The target is a TPR_REGION domain-containing protein from Haemonchus placei.

Target sequence: MLILEIYIITALLHWADKISPDEIENIFFIGKTYDAMGNYINAKTYLDKVVSMSGNPDCAIECEYVEEAKQILSGPNYS

Starting minibinder sequence: MSKLSPEERALYELVKSQPGVRVEEVPEDAPKSPKAVAREVVRLLQAGDVNGAMALVRKTFERRLAA

In silico complex, binder last:
Amino acid sequence: MLILEIYIITALLHWADKISPDEIENIFFIGKTYDAMGNYINAKTYLDKVVSMSGNPDCAIECEYVEEAKQILSGPNYS
Amino acid sequence: MSKLSPEERALYELVKSQPGVRVEEVPEDAPKSPKAVAREVVRLLQAGDVNGAMALVRKTFERRLAA
């Protein structure tokens, strides 16, 4: 991924997060983008927030984001 | 009339500078409310359509700037 493209995607996601701060999909994708950039401090902030949103055992799509966030957070960059 | 925040202005200038961004290609049925636009931007980015996401944001800001 090009550095300029990463910057543009991050700026768009940051704006979308400010408009809809309660959207788990936005929060997850922001965290995943920071993880891909190697910004693990910020990635952890957003991915931890995704995991904290895991209150509903009947969630289909939201559970998928939570489980993927947990898998990323279990990786070697997040001790 | 509606104004852009400093952060929105910076984003507007950034997306406006990108050569592949064509606001005329934004579908007429694209969302217009702020929250619906934000959700669609995320969907487009997840689909890999960065140019489409930029076009939608640019068009949204231009609507705010139009009196």

All structures and effects on binding described here are computed predictions, not laboratory measurements.

## Mutant 1: R58A/F61L

In the binder's third helix, F61 rests against target W15, while R58 has no stable target contact. Predicted binding is essentially unchanged, so the starting design remains the parent. L61 still meets target W15, suggesting that this contact does not require an aromatic ring.

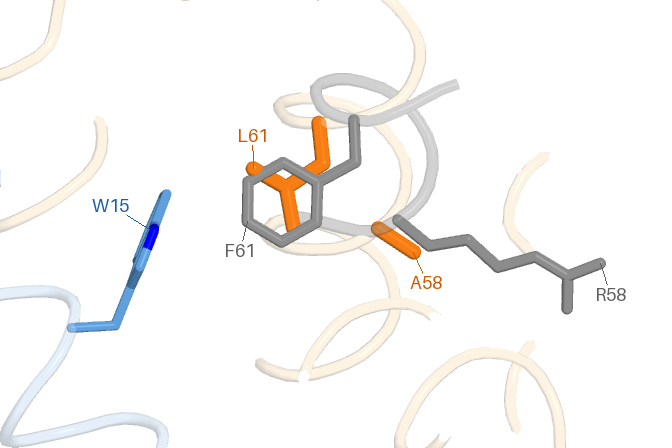
F61L and R58A with target W15, showing old side chains in gray, new ones in orange and the target in blue. Each close-up shows one of several predicted models, with close polar atoms joined by dashes; some don't hold up in repeat predictions, and the text doesn't count them.

## Mutant 2: A38N/Q46V

In binder helix 2, A38 sits against target A16 and I19, and Q46 against target F29. The mutant is predicted to bind more weakly. Both replacements keep those partners, though binder E8 loses its packing against target W15. Polar asparagine may suit its nonpolar neighbors poorly, but Q46V could also be responsible.

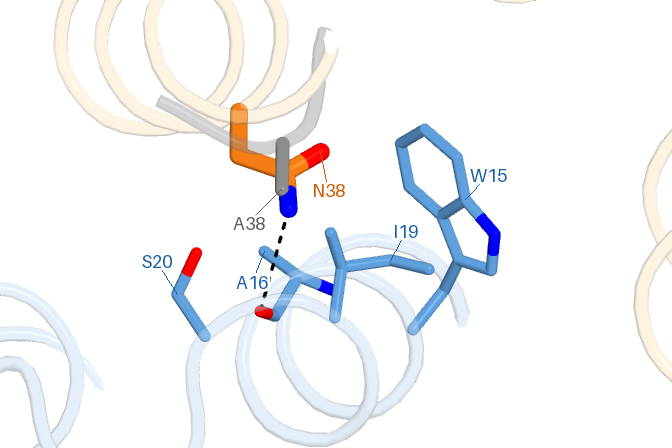
A38N beside target W15, A16, I19 and S20.

## Mutant 3: E8A/R64L

E8, in binder helix 1, lies against target W15 and hydrogen-bonds to it; R64, in helix 3, has no lasting partner on the target. The predicted effect is strongly negative, and no reliable complex emerges. Alanine's side chain cannot accept a hydrogen bond, a plausible cause, although the two mutations are not separated.

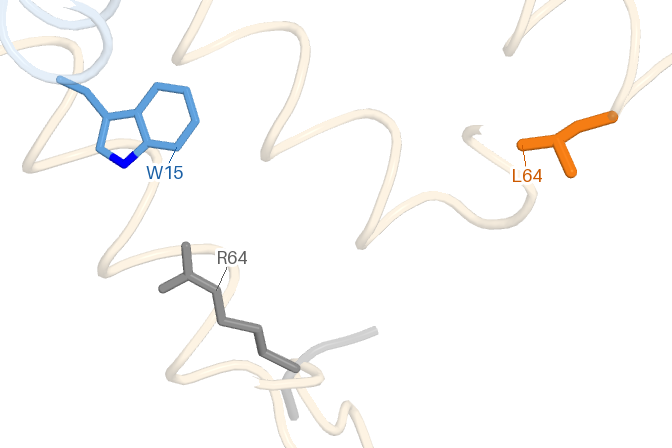
R64L with target W15, overlaid on the parent's pose.

## Mutant 4: P34R/R64K

P34, in binder helix 2, only grazes target I19, and binder R64 makes no steady contact. Predicted binding is much weaker. The binder cannot be placed with confidence, so contacts offer no explanation. Since R64K is conservative, the likelier culprit is the swap of compact, rigid proline for long, charged arginine.

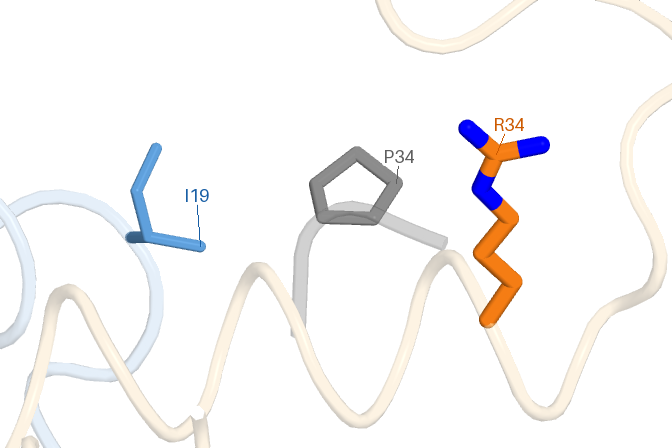
P34R near target I19, overlaid on the parent's pose.

## Mutant 5: V50L/R58A

Both positions lie in binder helix 3, where V50 touches target E5 and I9 and R58 lacks a consistent target partner. Predicted binding stays about the same, and the parent is kept. L50 touches the same two residues, so the site appears to accommodate an extra carbon.

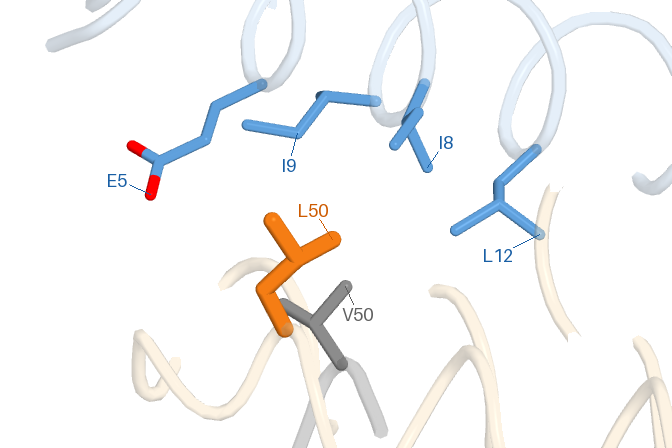
V50L among target E5, I8, I9 and L12.

## Mutant 6: V37F/V42Q

In binder helix 2, V37 contacts target W15 and V42 contacts target N26. This pair is expected to hurt binding. Q42 extends to target E25 and F29, and binder K35 gains a salt bridge to target E23. F37 still meets target W15, but that tryptophan loses its hydrogen bond with binder E8 and its packing with binder V57. The bulky ring may disturb this cluster, outweighing the added contacts.

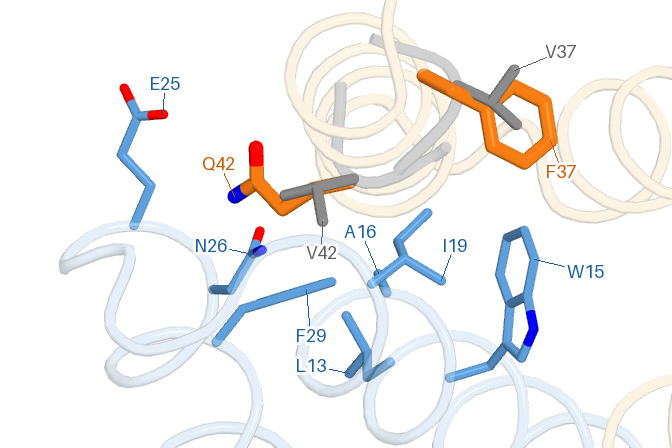
V37F and V42Q with target residues including W15, E25, N26 and F29.

## Mutant 7: M1S/V50L

M1, at the binder's N-terminus, has no stable target contact, while V50 in helix 3 meets target E5 and I9. The mutant is predicted to bind more tightly and becomes the parent. S1 gains no steady partner, and L50 keeps those of valine. Leucine may fill the space better, but it brings no gain alongside R58A in mutant 5, and the contacts do not explain the difference.

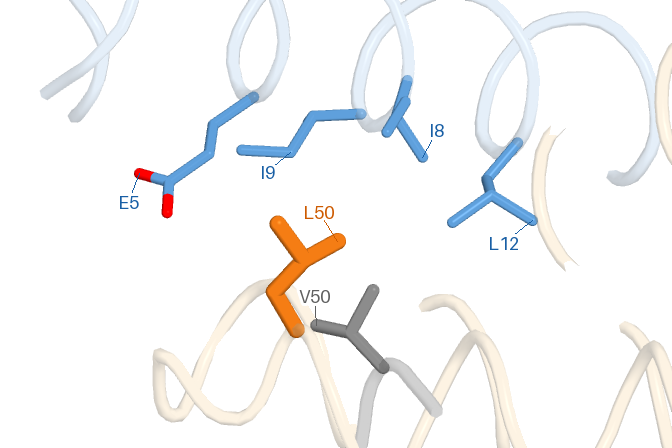
V50L facing target E5, I8, I9 and L12.

## Mutant 8: K35T/L45F

In binder helix 2, K35 brushes target I19, S20 and E23, and L45 nestles among target I9, L12 and L13. Predicted binding is reduced. T35 no longer reaches target E23. F45 trades target L12 for F29, while binder V42 loses the contacts with target F29 and I30 that it makes in this parent. The larger ring may crowd its neighbor, though losing the lysine could also matter.

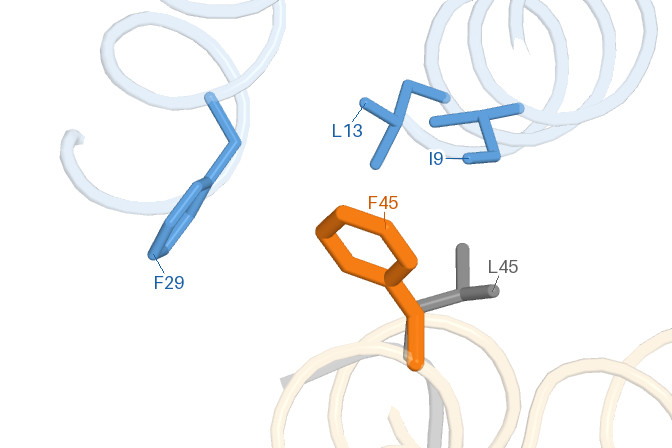
L45F with target I9, L13 and F29, with the parent overlaid on the mutant's pose.

## Mutant 9: E8S/V42F

Binder E8 hydrogen-bonds to target W15, and binder V42 fits against target L13, F29 and I30. The mutant is predicted to bind far more weakly, with no trustworthy bound arrangement. Serine may be too short to reach the tryptophan, phenylalanine may be too large for the valine's space, or both.

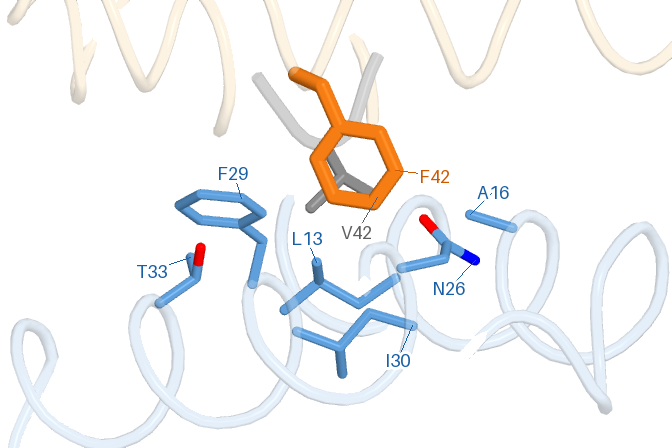
V42F near target L13, N26, F29 and I30, overlaid on the parent's pose.

## Mutant 10: E7A/L45V

E7, in binder helix 1, forms a salt bridge with target K18, and binder L45 contacts target I9, L12 and L13. The predicted effect is roughly neutral, and neither mutation is carried forward. The salt bridge disappears, while V45 keeps leucine's partners and adds target F29. This suggests that the bridge is dispensable and a smaller aliphatic residue is tolerated at 45, unless opposing effects cancel.

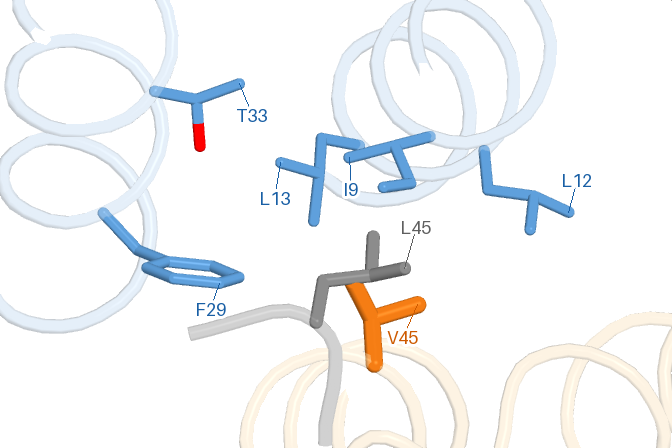
L45V among target I9, L12, L13, F29 and T33.

## Mutant 11: E8K/R39Q

Binder E8 hydrogen-bonds to target W15, and R39, in binder helix 2, forms a salt bridge with target E23. Predicted binding is sharply reduced, and the binder's placement becomes uncertain. Lysine cannot take over glutamate's role as an acceptor, and neutral glutamine cannot form a salt bridge. Either loss could account for the result.

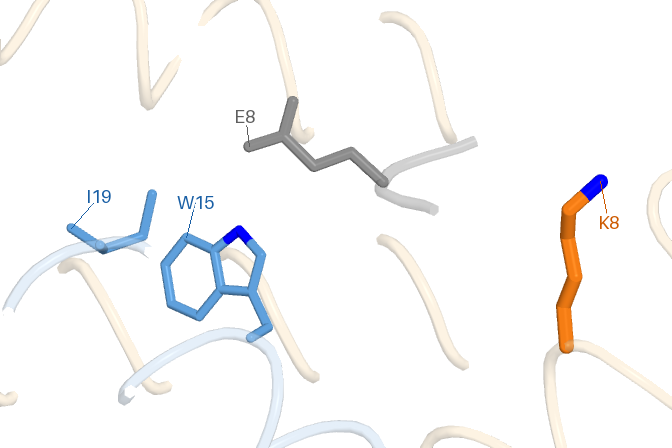
E8K near target W15 and I19, overlaid on the parent's pose.

## Mutant 12: L14W/A53I

L14, in binder helix 1, leans on target Y7 and I8, while A53, in binder helix 3, just reaches target L12. These mutations are expected to hurt binding badly. There is no dependable complex to inspect, but both add bulk, which might hold the surfaces apart or disrupt packing between the binder's own helices.

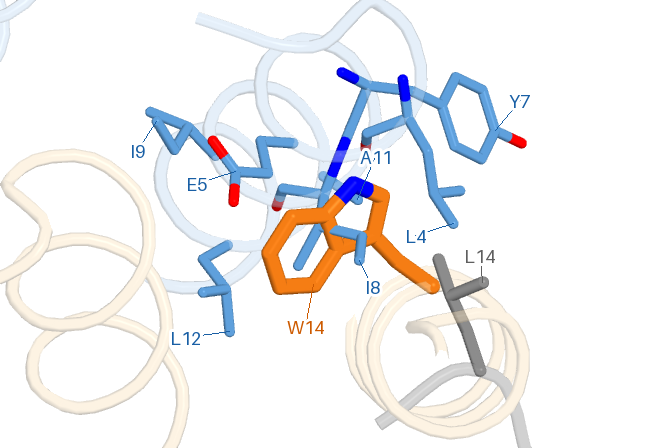
L14W near target Y7, I8, A11 and L12, overlaid on the parent's pose.

## Mutant 13: L14K/R39W

Binder L14 covers target Y7 and I8, and binder R39 pairs with target E23. Predicted binding is far weaker, and no convincing bound structure results. Lysine would bring a charge to a largely nonpolar patch, while tryptophan would remove one beside an acidic residue. Either mismatch may contribute.

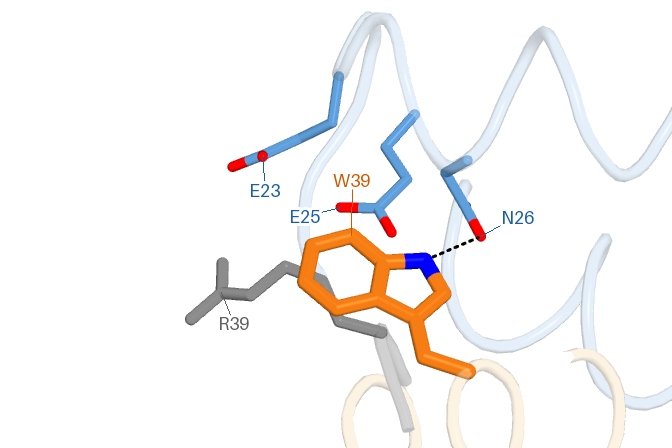
R39W with target E23, E25 and N26.

## Mutant 14: A38V/R58A

A38, in binder helix 2, touches target A16 and I19; binder R58 has no steady target contact. Predicted binding is improved, making this mutant the parent. V38 keeps both partners and also reaches target S20, E23 and N26. Binder P34 settles against target I19, and binder V42 shifts from target F29 and I30 toward E25 and N26. Valine plausibly fills space that alanine leaves empty. R58A appears in two neutral mutants, which points toward A38V, although neither is tested alone.

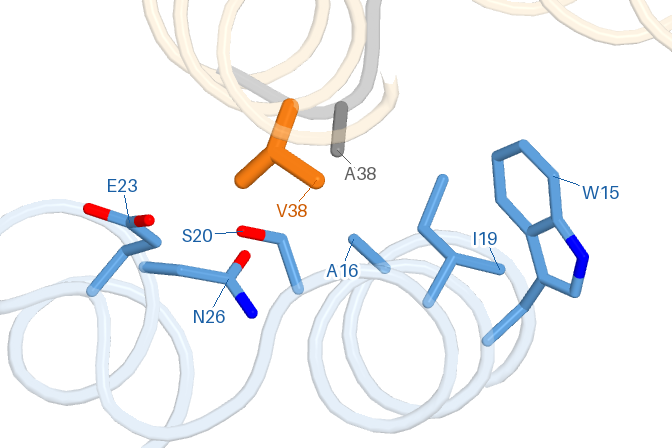
A38V among target A16, I19, S20, E23 and N26.

## Mutant 15: L14I/V15D

In binder helix 1, L14 contacts target Y7 and I8, and V15 lightly touches target I8 and L12. The predicted effect is severely negative, leaving the bound geometry unresolved. Aspartate would probably be costly to bury in these nonpolar surroundings, and isoleucine's different branching may also fit poorly.

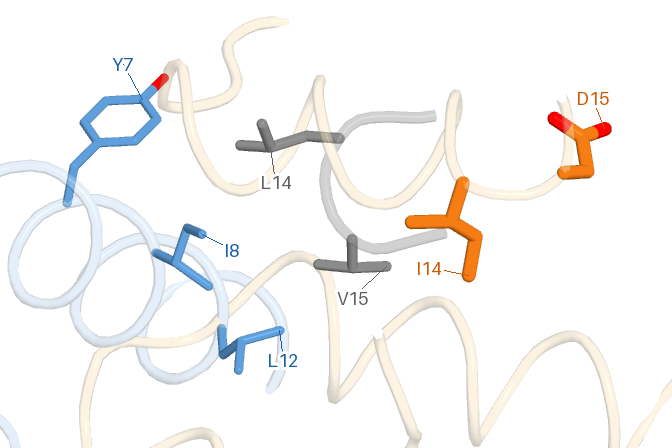
L14I and V15D near target Y7, I8 and L12, overlaid on the parent's pose.

## Mutant 16: K35L/V38A

In binder helix 2, K35 lies against target E23, and V38 spans target A16, I19, S20, E23 and N26. The mutant is predicted to bind much more weakly, so the parent stays. L35 touches target S20 instead, and A38 retains only target A16 and I19. Binder P34 also loses target I19, and binder T60 loses target W15. This supports a role for valine at 38, though removing the positive charge near target E23 may share the blame.

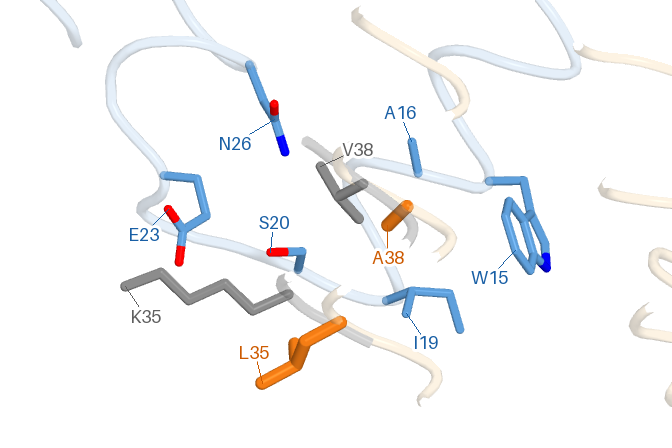
K35L and V38A with target A16, I19, S20, E23 and N26.

## What the predictions favor

The best design is mutant 14, which carries M1S/A38V/V50L/R58A relative to the start. It is predicted to bind much more tightly than the starting design, with a confidently modelled interface.

Final sequence: SSKLSPEERALYELVKSQPGVRVEEVPEDAPKSPKAVVREVVRLLQAGDLNGAMALVAKTFERRLAA

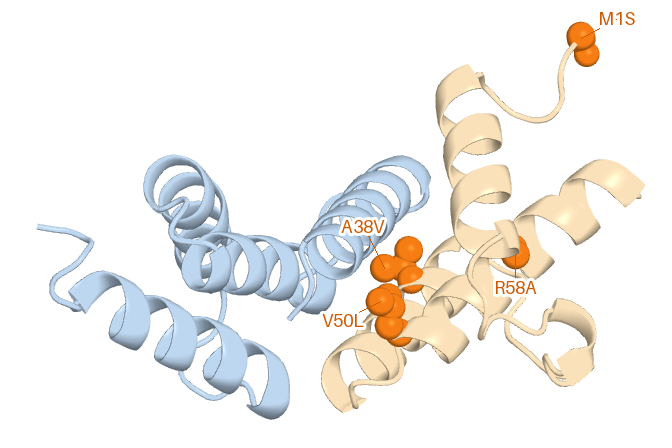
The final complex, with the target in pale blue, the binder in pale orange and side chains that differ from the start as orange spheres.

The predictions favor a binder that surrounds target W15, here with L11, V37, V57, T60 and F61, plus a hydrogen bond from E8. Every mutant that replaces E8 has far weaker predicted binding, although each carries a second mutation. Leucine appears acceptable at binder position 61.

The target's nonpolar stretch of Y7, I8, I9, L12 and L13 is best matched by medium-sized hydrophobic side chains: binder L14, M54, and leucine or valine at 45 and 50. Near target A16 and I19, the predictions favor valine at binder position 38, with K35 and R39 keeping positive charge close to target E23 and E25.

Because the mutations come in pairs, the cautions are inferences. The predictions disfavor aromatic bulk at binder positions 14, 37, 42 and 45, charge at 14, 15 and 34, and asparagine at 38. They favor modest aliphatic changes that leave the cluster around target W15 intact.